Fitting a minibinder to a Streptomyces ANTAR domain protein

A binder at this site faces a mixed surface, where nonpolar side chains lie among polar and charged ones. Burying nonpolar surface is generally favorable, whereas a polar group taken out of water needs a new partner. The target is an ANTAR domain-containing protein from an unclassified Streptomyces, and the binder is a 69-residue minibinder with an N-terminal loop and two helices.

Target sequence: MTTSREQWARTDGTFETAITRLESRNAQLQQAVDSHAVVDQAIGVLIAVYGLEPAAGFEVLREVSQRTNTKLHAIAATLIGWALGDPLPAQVRQELESAAQVRARCQDVQDQNVSSGQRPRS

Starting binder: NNSPPGKLSKEMRIKIFFGMAYAIVLSALERIKKLIKNGEFTEEAIEEIIQEAIDELKEVLEWLKKALQ

Modelled complex:
Amino acid sequence: MTTSREQWARTDGTFETAITRLESRNAQLQQAVDSHAVVDQAIGVLIAVYGLEPAAGFEVLREVSQRTNTKLHAIAATLIGWALGDPLPAQVRQELESAAQVRARCQDVQDQNVSSGQRPRS
Amino acid sequence: NNSPPGKLSKEMRIKIFFGMAYAIVLSALERIKKLIKNGEFTEEAIEEIIQEAIDELKEVLEWLKKALQ
């Protein structure tokens, strides 16, 4: 029966091209998510919870990653889960609070200095 | 404050949603700026950055739905 073989042959090239294109797009999307999406979301948590600027949020993630000897993306995923109600491991919590509080205190000092600088007269 | 944080308030979760969206948009804009600076801005490259940001925002919207349950 030639019909089934001809149908299969006609769709083979188009099918393989579509699969290859989809696989390339899927891998590219997954790499982009792995490389920055999780970190960006975790920075959003830190901005909201600690009032940090985005650059400071990244530095906090890096410091926590180094002090806990845990990959940056794993720390970020932990913070995202914590925002949904997952527990935050005690070591991560301690390092996070230490790193974030230092940077929040720097923002407070600069705010006070700006106010004092605006009113030098007594 | 000795107790482990079980859940953040709904108000805080809403703030986190906007923080996440803000970080995603900033990241996309920085990637577009790099394409322009490098002379590599093609329609395909910009479309990829925009599509990735859209996909990430959809993930953040799903996150918000869970956070408001």

All structures and binding effects here are computed, not measured. Each step makes substitutions in the parent sequence, meaning the best binder so far.

Step 1. Would the N2P+L26H variant outcompete the parent sequence for the target? Prediction: Yes, plausibly it would. Loop position 2 makes no lasting contact before or after, and H26 in helix 1 rests against target P54 as leucine did. Binder Y22 gains contact with target I47, which may help. Both substitutions carry forward.

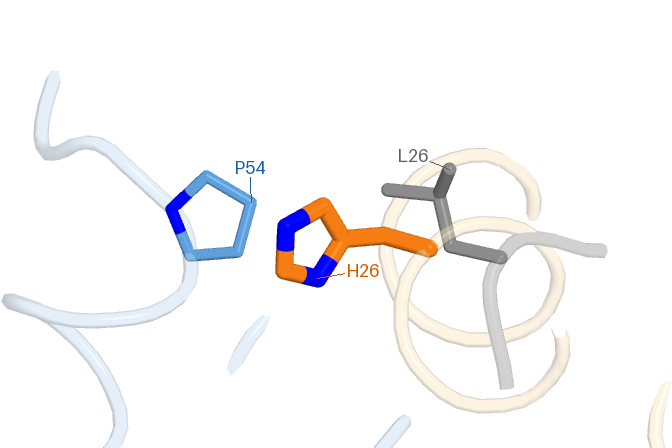
L26H beside target P54, with the old side chain gray, the new one orange and the target blue. Dashes in these pictures mark polar contacts in a single prediction; the text goes by what most predictions agree on, which may be fewer bonds.

Step 2. Does A23D+E59L+K66H reduce the binder's hold on the target? Prediction: Yes, greatly. The variant cannot be placed reliably. In the parent sequence, A23 in helix 1 meets target D40 and I43, E59 lies near target D34, and K66 has no regular partner. An aspartate beside target D40 could be repelled, though its effect is not isolated.

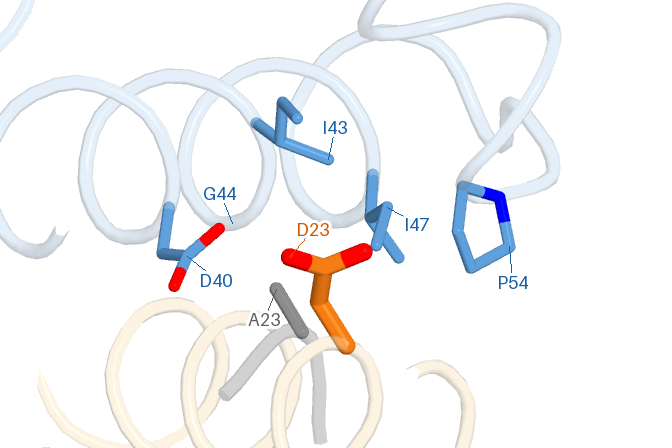
A23D with target D40, I43, G44, I47 and P54.

Step 3. Does P2D+I16F raise binding? Prediction: No, it lowers it sharply. D2 forms a salt bridge with target R93. In helix 1, F16 keeps isoleucine's contacts with target V45 and A48 and adds V49 and A83. These gains do not explain the loss, although the ring may be too bulky here.

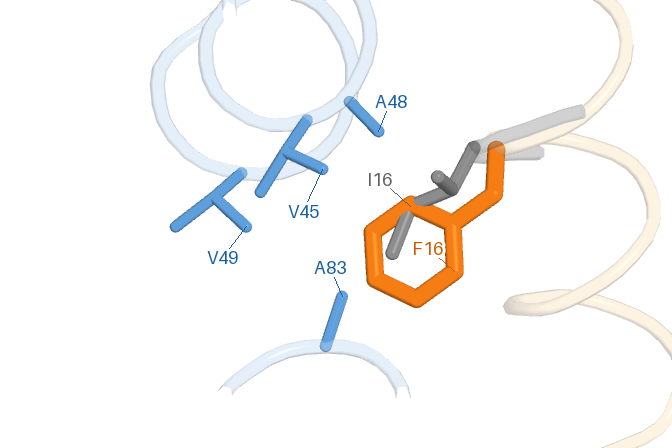
I16F with target V45, A48, V49 and A83.

Step 4. Is binding lost with Y22W+W63M? Prediction: Yes, binding declines. W22 in helix 1 keeps target I47 but loses P54, while M63 in helix 2 still meets target L84. Binder L8 leaves target A83, though other contacts form. Either original ring may fit better than its replacement.

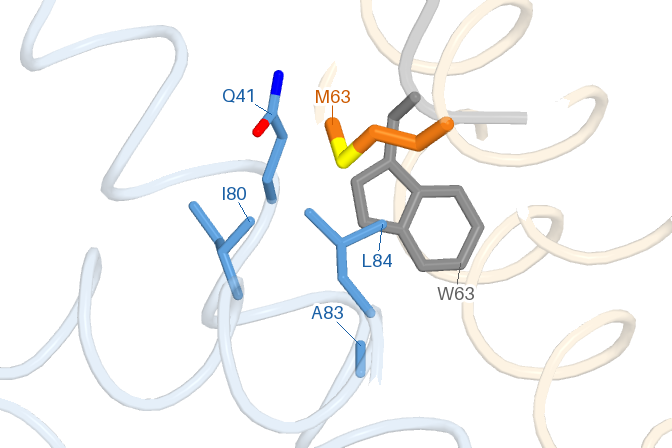
W63M with target Q41, I80, A83 and L84.

Step 5. Is E56R+E59L worth synthesizing for tighter binding? Prediction: No, it probably binds far worse. In helix 2, E56 and E59 lie near target D40 and D34, respectively. Removing like charges might seem helpful, yet no dependable bound arrangement emerges, and the contacts do not say why.

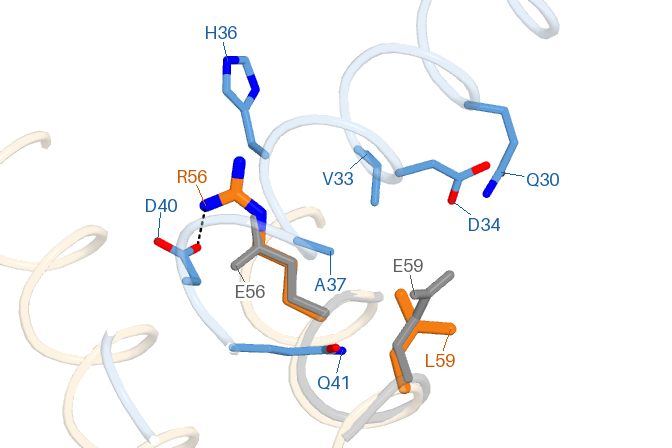
E56R+E59L with target D34, H36, A37, D40 and Q41.

Step 6. Does P2G+M12R+E52R outperform the parent sequence at binding? Prediction: No, it underperforms. M12 in helix 1 lies against target A48, whereas R12 only grazes target V49, and binder I16 loses target V45 and A48. R52 reaches target V33, and position 2 stays free. A charge at 12 may unsettle this nonpolar patch.

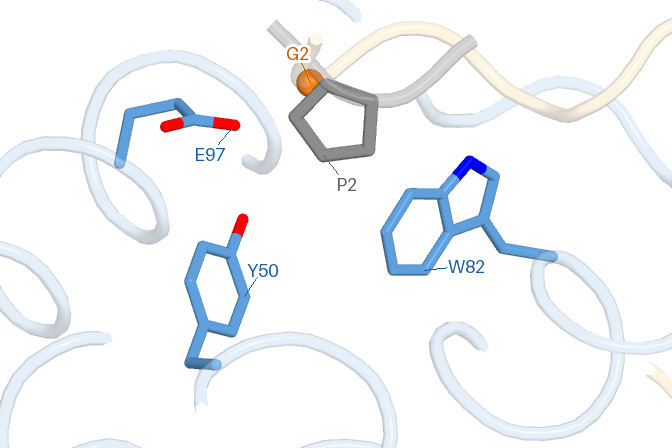
P2G with target Y50, W82 and E97.

Step 7. Would P4M+A21L outcompete the parent sequence? Prediction: Yes, plausibly it would. In the loop, P4 meets only target W82. M4 reaches target V49, Y50, W82, L88 and E97, with backbone hydrogen bonds to R93 and E97. Position 21 stays out of contact, so the long, flexible methionine is the likelier contributor, though it is not tested alone. Both substitutions carry forward.

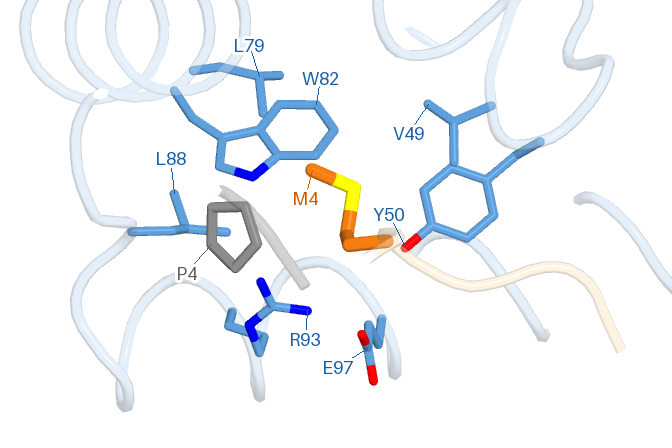
P4M, with the old binder laid onto the new pose, among target V49, Y50, W82, L88, R93 and E97.

Step 8. Does F17L+E56S loosen the binder's hold? Prediction: Yes, the hold is reduced. Position 17 has no consistent partner either way. S56 keeps target A37, loses H36 and removes the like charge near D40. The distant binder loop also loses contacts at M4 and L8, so the cause is unclear.

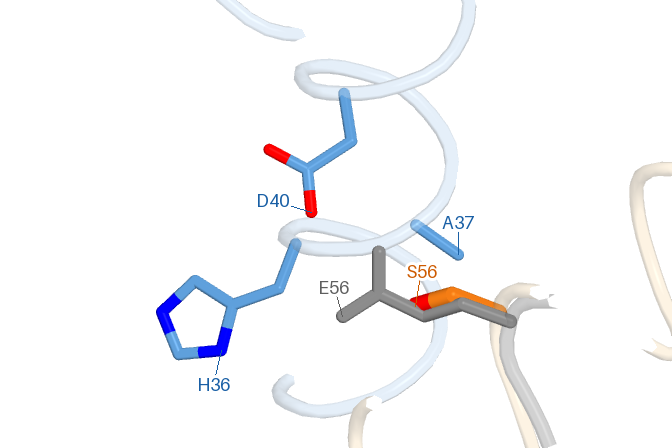
E56S with target H36, A37 and D40.

Step 9. Does R31Y+W63I+A67I raise binding? Prediction: No, it lowers it. I63 meets target Q41 in place of A83 and L84. Y31 loses a glancing contact with target H36, and position 67 still only brushes target L84. Losing the broad aromatic face at 63 may contribute.

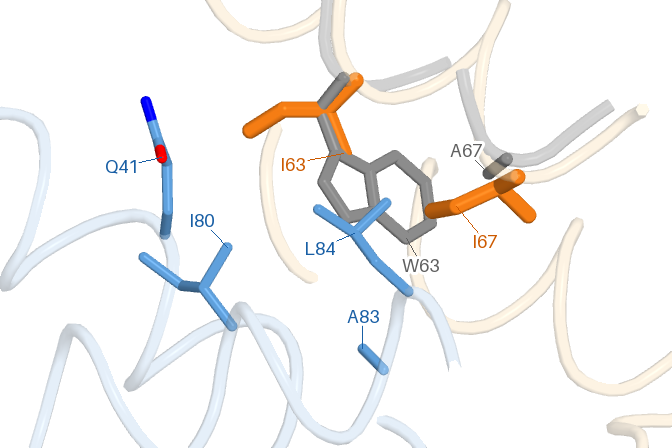
W63I+A67I with target Q41, I80, A83 and L84.

Step 10. Is binding lost with S3A+E59D? Prediction: No, it is about the same. Loop position 3 trades faint contacts for others, at target W82 and R93. D59 avoids target D34 and skims A37 and Q41, while binder M4 loses some packing. These effects may offset each other, and the parent sequence stays.

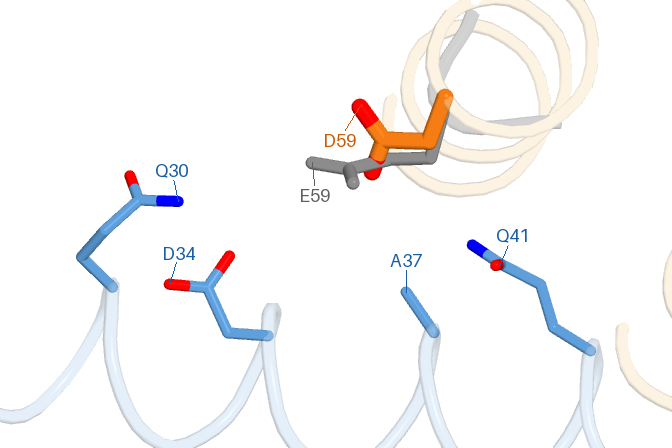
E59D with target Q30, D34, A37 and Q41.

Step 11. Is N1S+R13K+G19A worth synthesizing for tighter binding? Prediction: Yes, likely worth it. G19 in helix 1 hardly reaches target G44 and I47, whereas A19 nestles against both and against A48. S1 stays free, and K13 just brushes target A83. Alanine plausibly fills a small gap and steadies the helix, though its share is not isolated. All three substitutions carry forward.

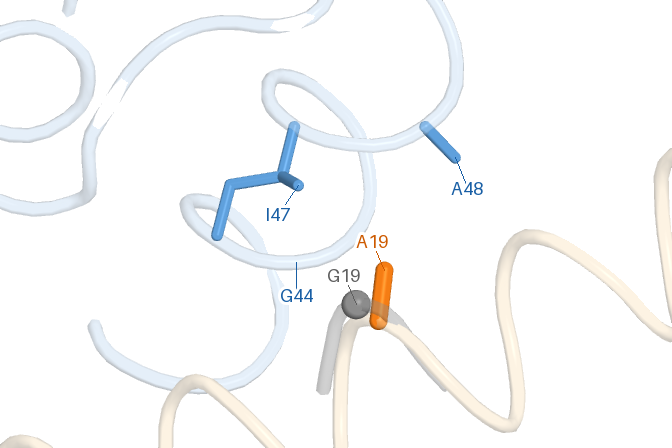
G19A with target G44, I47 and A48.

Step 12. Does I16V+A19I outperform the parent sequence? Prediction: No, it underperforms by a wide margin. I16 and A19 sit together over target G44, V45, I47 and A48, and their replacements yield no trustworthy complex. Branched isoleucine may overfill the space at 19, while valine may fall short at 16.

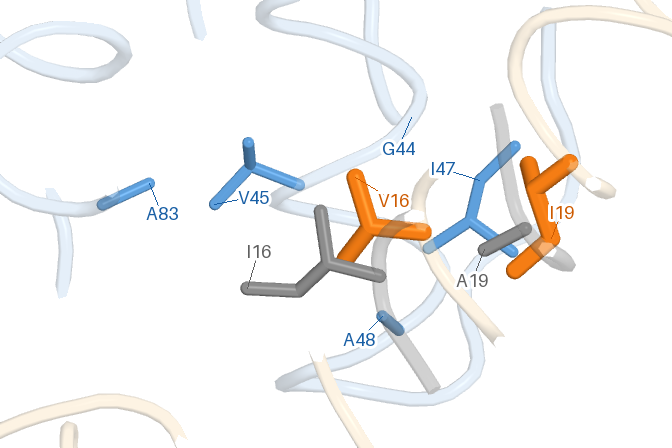
I16V+A19I with target G44, V45, I47, A48 and A83.

Step 13. Would L8M+E59T outcompete the parent sequence? Prediction: Plausibly not; they look evenly matched. M8 in the loop retains target W82 and A83. T59 keeps the hydrogen bond to target Q41 without a charge near D34, but binder M4 loses its backbone hydrogen bonds. Neither substitution is kept.

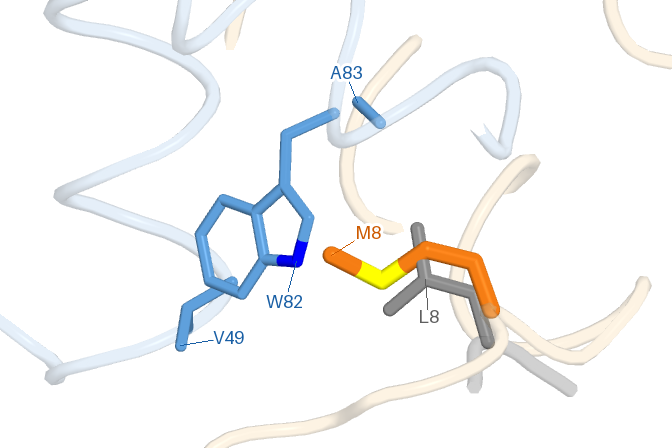
L8M with target V49, W82 and A83.

Step 14. Does W63Y+K66I weaken the binder's hold? Prediction: No, the hold is essentially unaffected. Y63 keeps target L84 but not A83, and I66 loses lysine's slight touch on target L84. A smaller aromatic ring appears adequate at 63. The parent sequence stays.

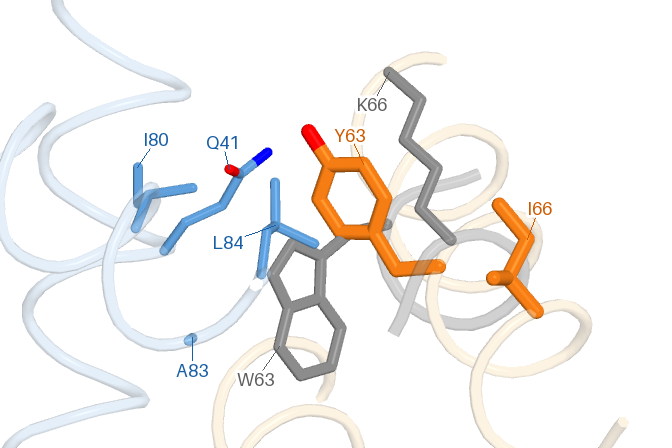
W63Y+K66I with target Q41, I80, A83 and L84.

Step 15. Does P5A+A23L+E56D raise binding? Prediction: No, it lowers it greatly. L23 adds target D40, I47 and P54 to alanine's contact with target I43, but binder A19 loses target A48. A5 gives up target W82, and D56 only grazes target A37. Leucine may wedge helix 1 away, although the altered loop could also matter.

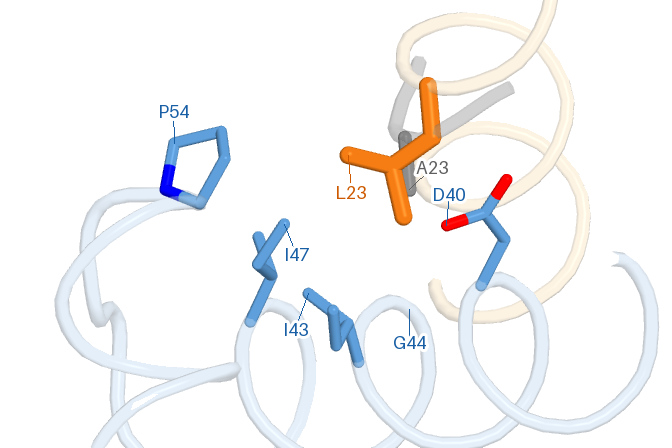
A23L with target D40, I43, G44, I47 and P54.

Step 16. Is binding lost with L8P+E56S? Prediction: No, it is gained. P8 keeps target W82 and A83, while binder M4 gains target V49, L79 and L96. S56 has only light contact with target A37 and removes the charge near D40. Proline may stiffen the loop, and serine may ease repulsion. E56S also appears in the losing variant of step 8, so its companion or background matters. Both substitutions carry forward.

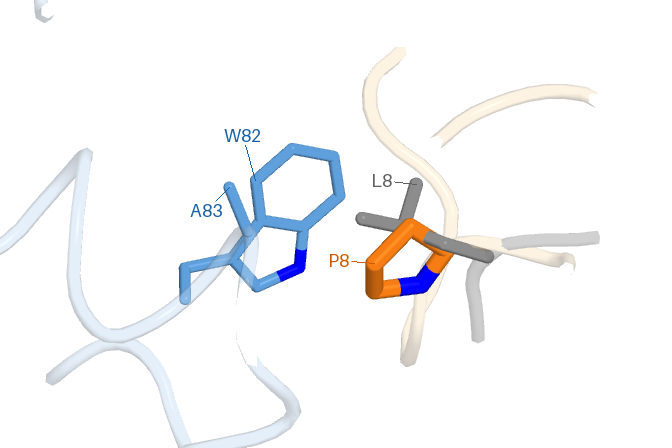
L8P with target W82 and A83.

Step 17. Is G6A+K7F worth synthesizing for tighter binding? Prediction: Probably not; binding looks unchanged. Loop position 6 keeps its backbone hydrogen bond to target W82. F7, like lysine, merely skims target W82 and G85, so its ring seems to add little. Neither substitution is kept.

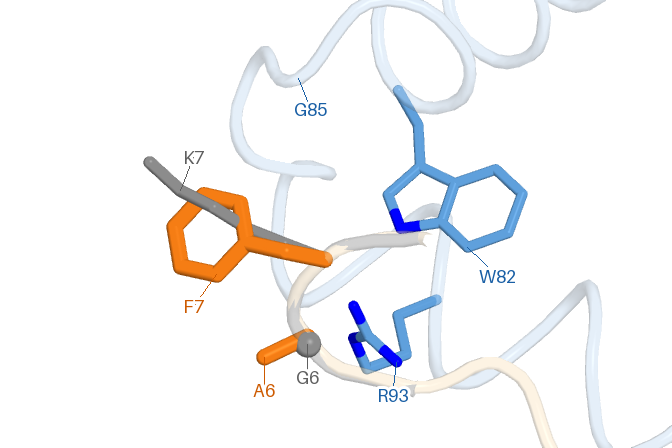
G6A+K7F with target W82, G85 and R93.

The best design comes from step 16 and is predicted to bind far better than the start. It carries N1S+N2P+P4M+L8P+R13K+G19A+A21L+L26H+E56S.

Final binder: SPSMPGKPSKEMKIKIFFAMLYAIVHSALERIKKLIKNGEFTEEAIEEIIQEAIDSLKEVLEWLKKALQ

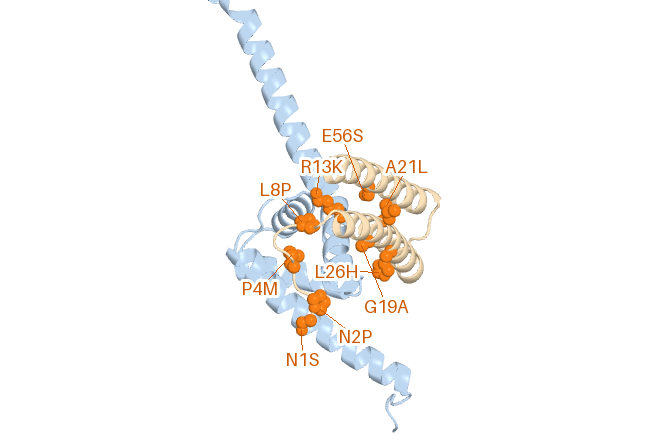
The final complex, with the target pale blue, the binder pale orange and side chains that differ from the start as orange spheres.

Because substitutions come in groups, preferences at single positions remain inferences. In the binder's loop, the predictions favor a long nonpolar side chain at 4, where methionine reaches target V49, L79, W82 and L96. P5 and P8 lie against target W82, and the loop backbone hydrogen bonds to target W82, R93, E97 and Q101.

In helix 1, they favor nonpolar M12 and I16 over target V45, A48 and V49, and small alanines at 19 and 23 against target I43, G44, I47 and A48. Binder Y22 and H26 cover target P54, and binder S27 hydrogen bonds to target D40. In helix 2, they favor an aromatic ring at 63 beside target L84 and a polar residue at 59 near target Q41, with serine acceptable at 56 in the final background.

The predictions favor avoiding extra bulk at 16, 19 and 23, charge at 12 or 23, and leucine at 59, each of which appears only in losing variants.